Our target was a putative quinol monooxygenase from Mycobacterium sp., with this sequence: MAANNEVVLIAEATALPGKHDDLRHAFDILVRQTRAEEGVNAFILHEARDKPGHFMLYEVYRDQSAVEAHFATAHFGAIVKALAEFAEGGVPRLTYYTETGS

The site combined a helical surface with neighbouring strands and loops. Facing it were the first and third helices of a 94-residue minibinder, which began as: DEERRRRIREFKRLAFKIYVQFHDLAEAYEKYGSASGVSLDELEEVLRAFEEHIREFEREQRVDKDDPEAREAIRIFRSFYRAMRRAYEKLRRR

Folding the sequences together gives this model.
Amino acid sequence: MAANNEVVLIAEATALPGKHDDLRHAFDILVRQTRAEEGVNAFILHEARDKPGHFMLYEVYRDQSAVEAHFATAHFGAIVKALAEFAEGGVPRLTYYTETGS
Amino acid sequence: DEERRRRIREFKRLAFKIYVQFHDLAEAYEKYGSASGVSLDELEEVLRAFEEHIREFEREQRVDKDDPEAREAIRIFRSFYRAMRRAYEKLRRR
Repeated sequence: MAANNEVVLIAEATALPGKHDDLRHAFDILVRQTRAEEGVNAFILHEARDKPGHFMLYEVYRDQSAVEAHFATAHFGAIVKALAEFAEGGVPRLTYYTETGS
Repeated sequence: DEERRRRIREFKRLAFKIYVQFHDLAEAYEKYGSASGVSLDELEEVLRAFEEHIREFEREQRVDKDDPEAREAIRIFRSFYRAMRRAYEKLRRR
């Protein structure tokens, strides 16, 4: 039938000094709300072991349409606002990945 | 180089600001309709500004440089544009 259309997205952000807990809280809310989305196959928050306040989200979407649906949610709008206030640079780094099949 | 990386960062910052503007206006309109003080025309103007921001950045990148980071940013924000367009159309049809 069709090839695997899954989209892997890595999102990273580093909290501003003194904003670690605020940013973590915002990400925790995002994770809970994103789990309700049908097209999201994985959405897992990580924190760097040796860099407290540096967060990474491992995100797997059923297809590109599911990515765009996620971007349209109220909770995605909320995290974009939180990043502007609590993250270095005020924006996340978003990178598309392709699974190697290993 | 450093100037190119700064330009990409600036592109992203403004793109996210416009996204937030659209998101807030669309949310208010969805919740309160015309009582929000937000019109569909205003939503479409913000959406158009977002697309023009991407197109302007694209034109700047055509000066004989094929920067993978810039291309990825454009792809990502065109996905944001499609999401915003879809949300706008849903509101317009109500």

Every structure and outcome here was computed rather than measured, with each effect judged by comparing predicted interfaces. All swaps were made in the binder, each time in the best design so far, which we'll call the current lead.

## Design 1: Ile76

Ile76→Val was evaluated for its effect on binding, and the prediction was unfavorable. On the third helix, isoleucine had rested against target Leu94 and Tyr96. Valine kept those partners but, being smaller, perhaps filled the space less well. Isoleucine stayed.

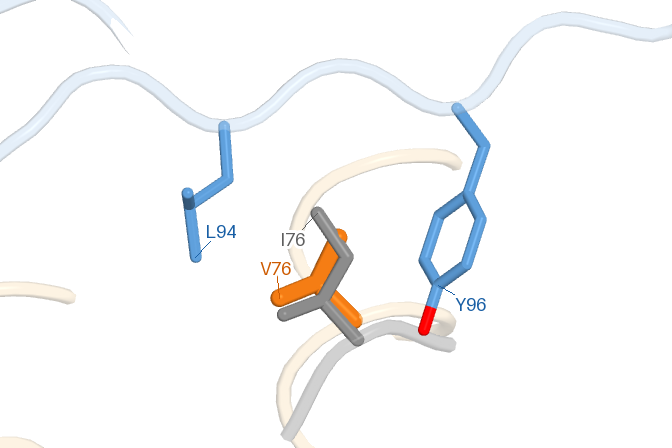
Ile76→Val beside target Leu94 and Tyr96, with the old side chain gray, the new one orange and target residues blue. The close-ups each come from a single predicted structure, whose polar contacts are dashed; the description keeps to bonds found in a majority of the models.

## Design 2: Phe16, Tyr19, Val20, Glu72

Once Phe16→Arg, Tyr19→Ile, Val20→Phe and Glu72→Leu were in the sequence, predicted affinity was far lower. The original first-helix residues had gathered around target Val80, while Glu72 hydrogen-bonded to the backbone of target Tyr96. The altered binder could not be placed reliably, and no single swap could be blamed. All were dropped.

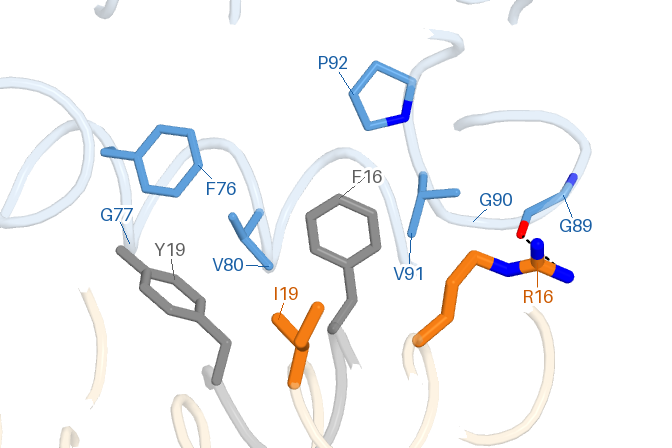
Phe16→Arg and Tyr19→Ile, with target Phe76, Val80, Val91 and Pro92.

## Design 3: Arg86

When Arg86→Gln was introduced, the computed verdict for binding was impairment. Arginine had formed a salt bridge from the third helix to target Glu68. Shorter, uncharged glutamine only grazed that residue, suggesting the charge pairing mattered. Arginine stayed.

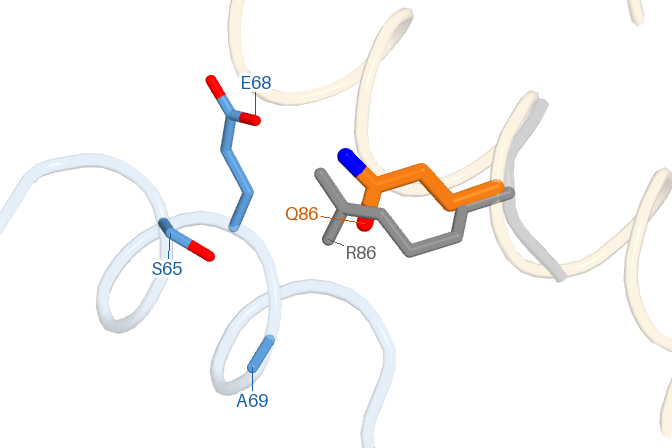
Arg86→Gln near target Ser65, Glu68 and Ala69.

## Design 4: Phe80

Consider Phe80→Leu: relative to the current lead, predicted affinity rose. This third-helix ring had lain against target Phe71, Phe76 and Leu94, and leucine kept only the aromatic partners. Losing a contact hardly explained a gain, though a smaller hydrophobic side chain may have fitted more comfortably. This became the current lead.

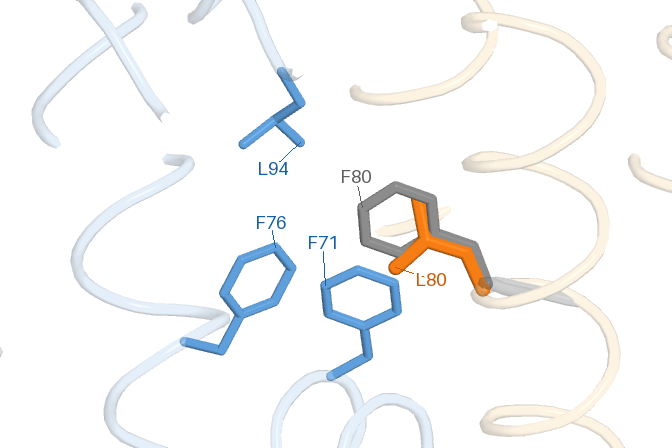
Phe80→Leu among target Phe71, Phe76 and Leu94.

## Design 5: Lys12

Lys12→Glu left modelled binding essentially unchanged. On the first helix, lysine had touched target Val91 while sitting near the like charge of target Arg93. Glutamate made no lasting contact, so lost packing may have offset any relief from repulsion. The current lead stood.

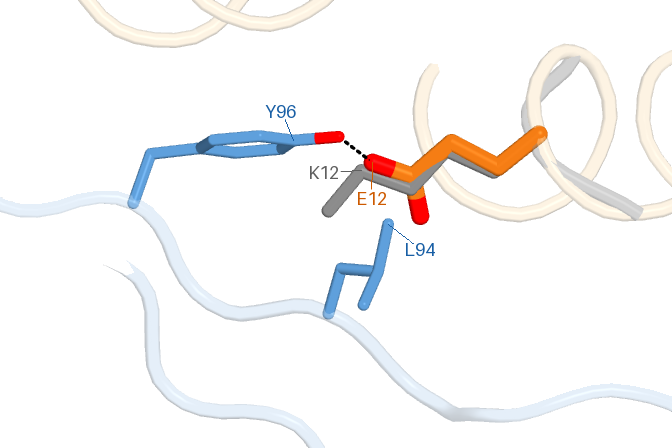
Lys12→Glu, with the old binder overlaid on the new pose, near target Leu94 and Tyr96.

## Design 6: Glu27

Glu27→Tyr was assessed, and the predicted effect on binding was unfavorable. Neither residue at this first-helix position engaged the target consistently, so the contacts did not explain the decline. The swap was dropped.

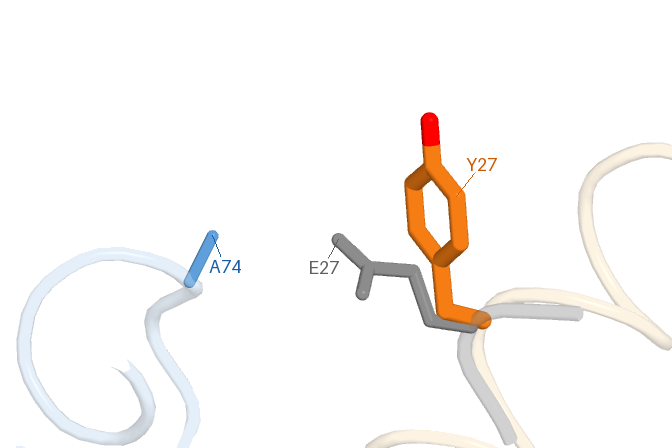
Glu27→Tyr, with target Ala74.

## Design 7: Asp24

With Asp24→Val in place, expected affinity was much lower. The first helix lost its salt bridge to target Lys81, which valine merely brushed. Binder Tyr19 also lost a hydrogen bond to the backbone of target Gly77, hinting that the charge pair helped seat this helix. Aspartate stayed.

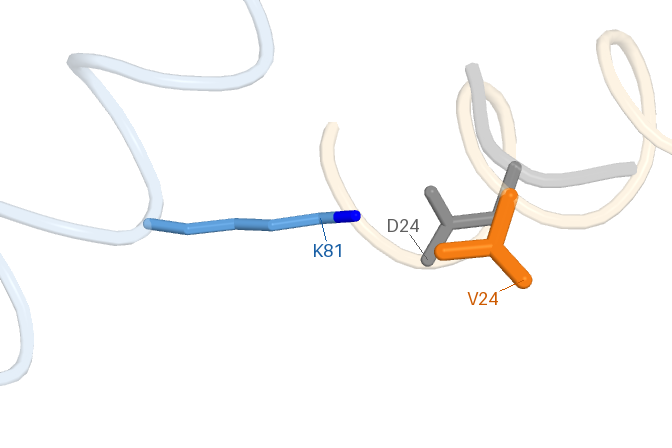
Asp24→Val opposite target Lys81.

## Design 8: Glu69

For Glu69→Gln, the computed verdict was no real change in binding. A salt bridge from the third helix to target Arg93 gave way to a glancing contact, so apparently not every salt bridge carried equal weight. The current lead stood.

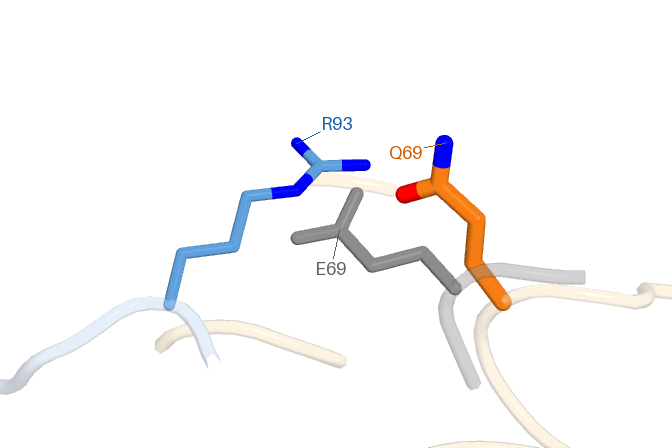
Glu69→Gln beside target Arg93.

## Design 9: Glu27

Now take Glu27→Asp: predicted affinity was neither raised nor lowered. The shorter side chain preserved the negative charge and, like glutamate, found no steady partner on the target. It was not carried forward.

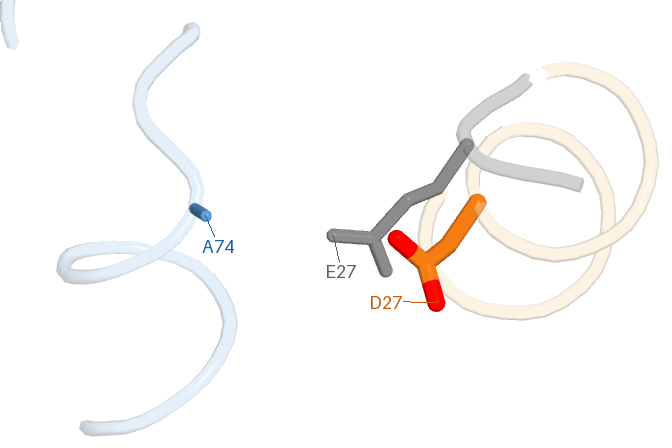
Glu27→Asp, with target Ala74.

## Design 10: Ala83

Ala83→Phe greatly weakened predicted binding. Alanine's methyl group, on the third helix, had nestled against target Glu68, Phe71 and Ala72. With phenylalanine, no dependable bound arrangement emerged, plausibly because the ring had too little room. Alanine stayed.

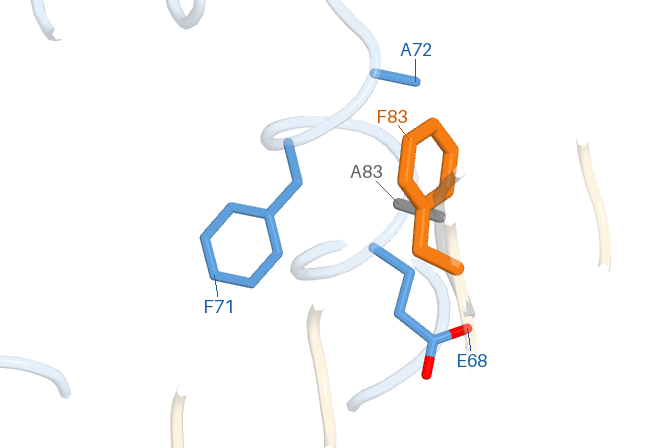
Ala83→Phe, with target Glu68, Phe71 and Ala72.

## Design 11: Tyr19

Tyr19→Gln was evaluated, and the binding prediction was strongly unfavorable. Tyrosine had hydrogen-bonded to the target backbone at Phe71 and Gly77 while lying against target Phe76, Gly77 and Val80. Glutamine, though polar, only skimmed this patch, suggesting that the ring's bulk and reach were needed. It was rejected.

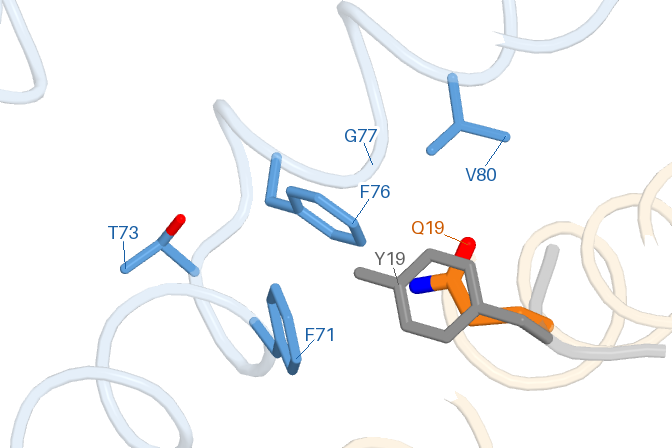
Tyr19→Gln among target Phe71, Phe76, Gly77 and Val80.

## Design 12: Tyr19

Once Tyr19→Leu was in the sequence, computed affinity was far lower. Leucine kept only the packing against target Val80 and had no hydroxyl to offer the backbone. Elsewhere, binder Glu69 and Glu72 lost hold of target Arg93 and Thr95, respectively. Hydrophobicity alone seemed insufficient, and tyrosine stayed.

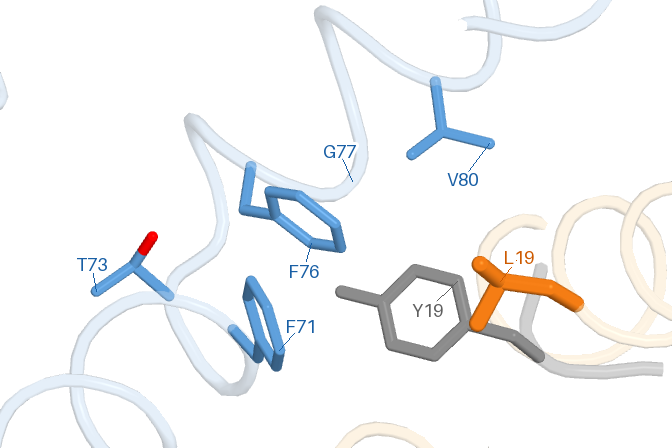
Tyr19→Leu among target Phe71, Phe76, Gly77 and Val80.

## Design 13: Leu80

When Leu80→Pro was introduced, the predicted verdict was severe impairment. Leucine had pressed against target Phe71 and Phe76, whereas the proline variant had no trustworthy placement. Proline lacks the backbone amide hydrogen a helix relies on, so it probably distorted the third helix. Leucine stayed.

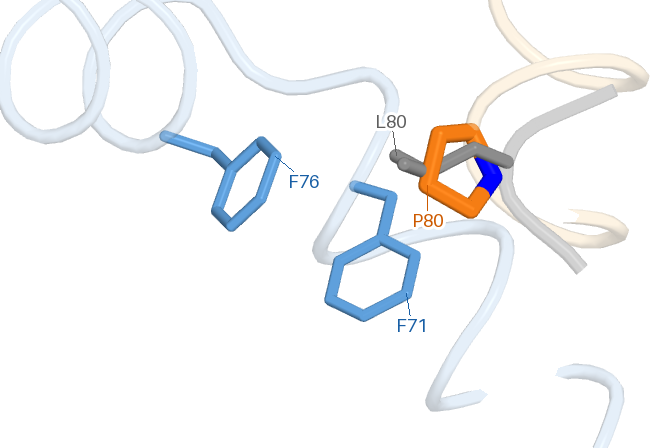
Leu80→Pro, with target Phe71 and Phe76.

## Design 14: Glu72

Consider Glu72→Asn: against the current lead, modelled affinity was raised. Glutamate had simply leaned on target Thr95. Asparagine kept that contact and hydrogen-bonded to the backbone of target Leu94 and Tyr96. An amide both donates and accepts hydrogen bonds, which likely suited this strand. This became the current lead.

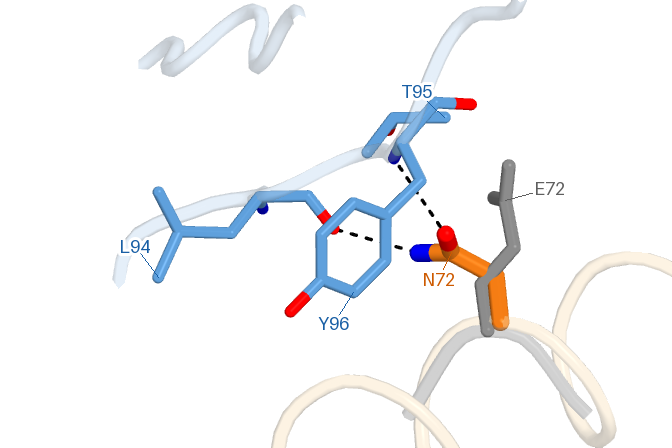
Glu72→Asn along target Leu94, Thr95 and Tyr96.

## Design 15: Arg82

Arg82→His left predicted binding about the same. This third-helix position still lay against target Glu68, and a hydrogen bond replaced the salt bridge, perhaps compensating for it. Arginine was retained.

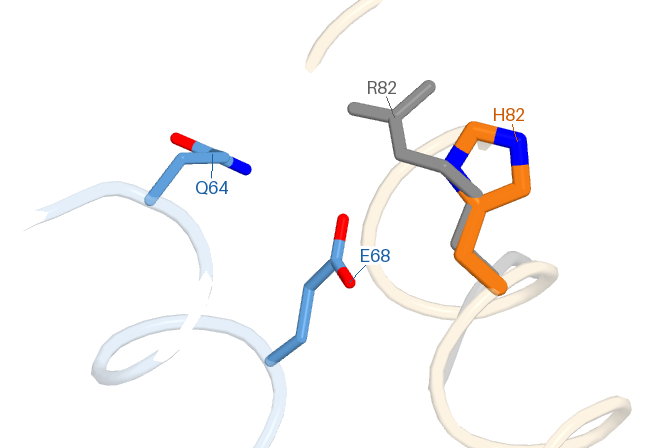
Arg82→His near target Gln64 and Glu68.

## Design 16: Lys12, Phe16, His23, Arg75

Lys12→Glu, Phe16→Tyr, His23→Met and Arg75→Met were evaluated together, and the binding prediction was favorable. Position 12 loosened its contact with target Val91, while tyrosine kept phenylalanine's target partners, Val80, Val91 and Pro92. Position 23 shifted from target Gly77 to Ala72, and position 75 stayed against target Tyr96.

Elsewhere, binder Arg86 gained a hydrogen bond to target Ser65, binder Tyr19 lost its bond to target Gly77, and binder Arg9 approached the like charge of target Arg93. The flexible, nonpolar methionines may have packed better, but no swap could be credited individually. All four entered the current lead.

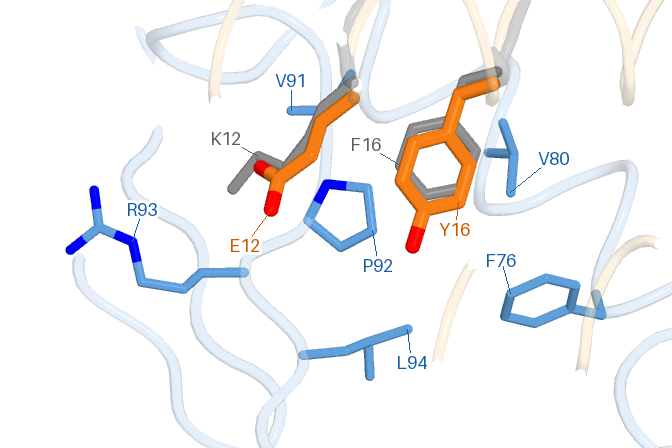
Phe16→Tyr and Lys12→Glu, with target Val80, Val91, Pro92 and Arg93.

## Design 17: Lys65

With Lys65→Arg in place, expected affinity was effectively unchanged. This loop position kept its positive charge and had no persistent target contact before or after. The current lead stood.

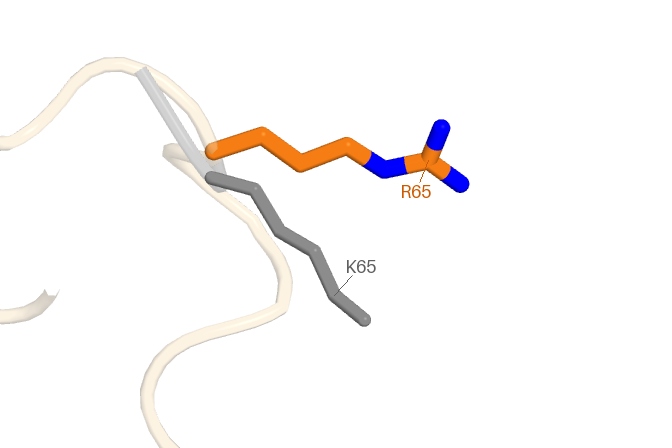
Lys65→Arg, with no target residue near enough to draw.

## Design 18: Tyr16, Ile76, Ser79, Arg82

When Tyr16→His, Ile76→Leu, Ser79→Thr and Arg82→Phe were introduced, the computed verdict was heavy impairment. Position 16 lost target Pro92, and position 76 traded target Tyr96 for Phe71. Threonine kept serine's hydrogen bonds to target Gln64 and Tyr96 and added packing against target Val67 and Glu68. Phenylalanine touched that glutamate but could not form a salt bridge, and binder Ala83 lost contact with it. These losses may have added up, though their shares were unknown. The set was dropped.

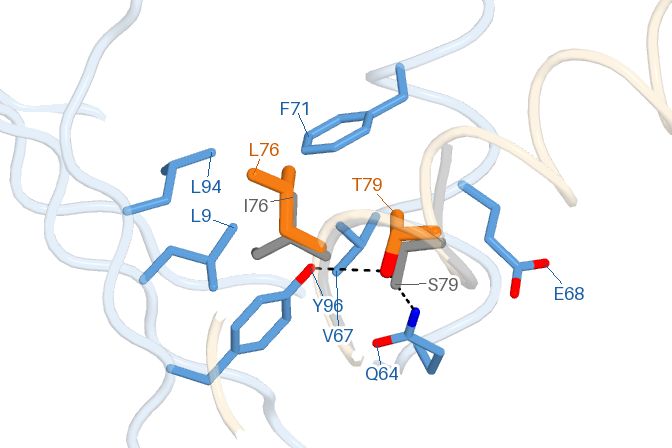
Ser79→Thr and Ile76→Leu, with target Gln64, Phe71, Leu94 and Tyr96.

## Design 19: Tyr19, Val20, Ala83, Arg86

Take Tyr19→Val, Val20→Trp, Ala83→Ile and Arg86→Thr: predicted affinity fell far below the current lead's. Tryptophan added target Ala84 to the old contacts with target Val80 and Lys81, and isoleucine kept alanine's partners. Positions 19 and 86, however, disengaged, and packing shifted elsewhere. That echoed earlier losses at those positions without isolating a cause. None was kept.

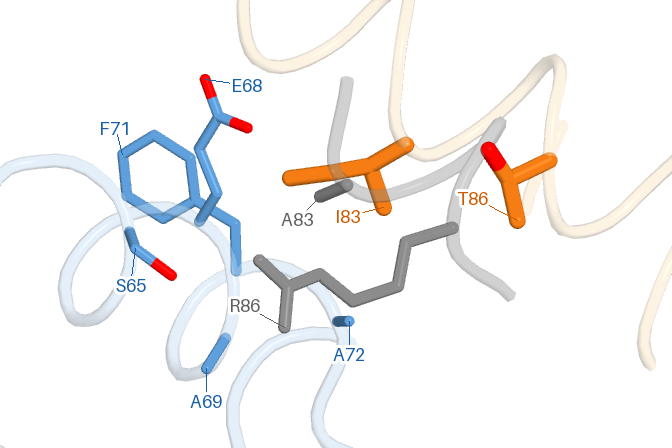
Ala83→Ile and Arg86→Thr, with target Ser65, Glu68, Phe71 and Ala72.

## What this target wanted

The best overall was design 16, carrying Lys12→Glu, Phe16→Tyr, His23→Met, Glu72→Asn, Arg75→Met and Phe80→Leu. Its interface was confidently modelled, and it was predicted to bind far better than the start.

Its sequence was: DEERRRRIREFERLAYKIYVQFMDLAEAYEKYGSASGVSLDELEEVLRAFEEHIREFEREQRVDKDDPEARNAIMIFRSLYRAMRRAYEKLRRR

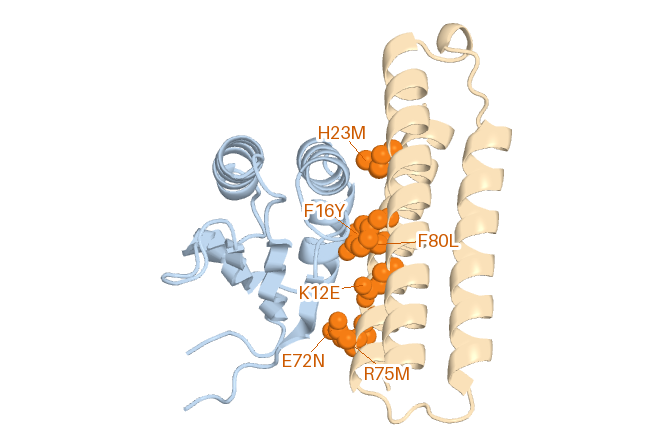
The final complex, with the target pale blue, the binder pale orange and side chains that differ from the start as orange spheres.

So what should you take away? On the binder's first helix, the predictions favored tyrosine at 19, combining ring packing with hydrogen bonding to the target backbone, and aspartate at 24, opposite target Lys81. An aromatic ring at 16 and valine at 20 accompanied them around target Val80, though neither was tested alone.

On the third helix, they favored asparagine at 72 for the target's strand backbone, isoleucine over valine at 76, leucine over phenylalanine at 80, a small side chain at 83, and arginine at 86 facing target Glu68. Positions 12, 65, 69 and 82 tolerated the single swaps tried. Above all, the predictions argued against replacing Tyr19, removing the charge at 24, crowding position 83, or putting proline into the helix at 80.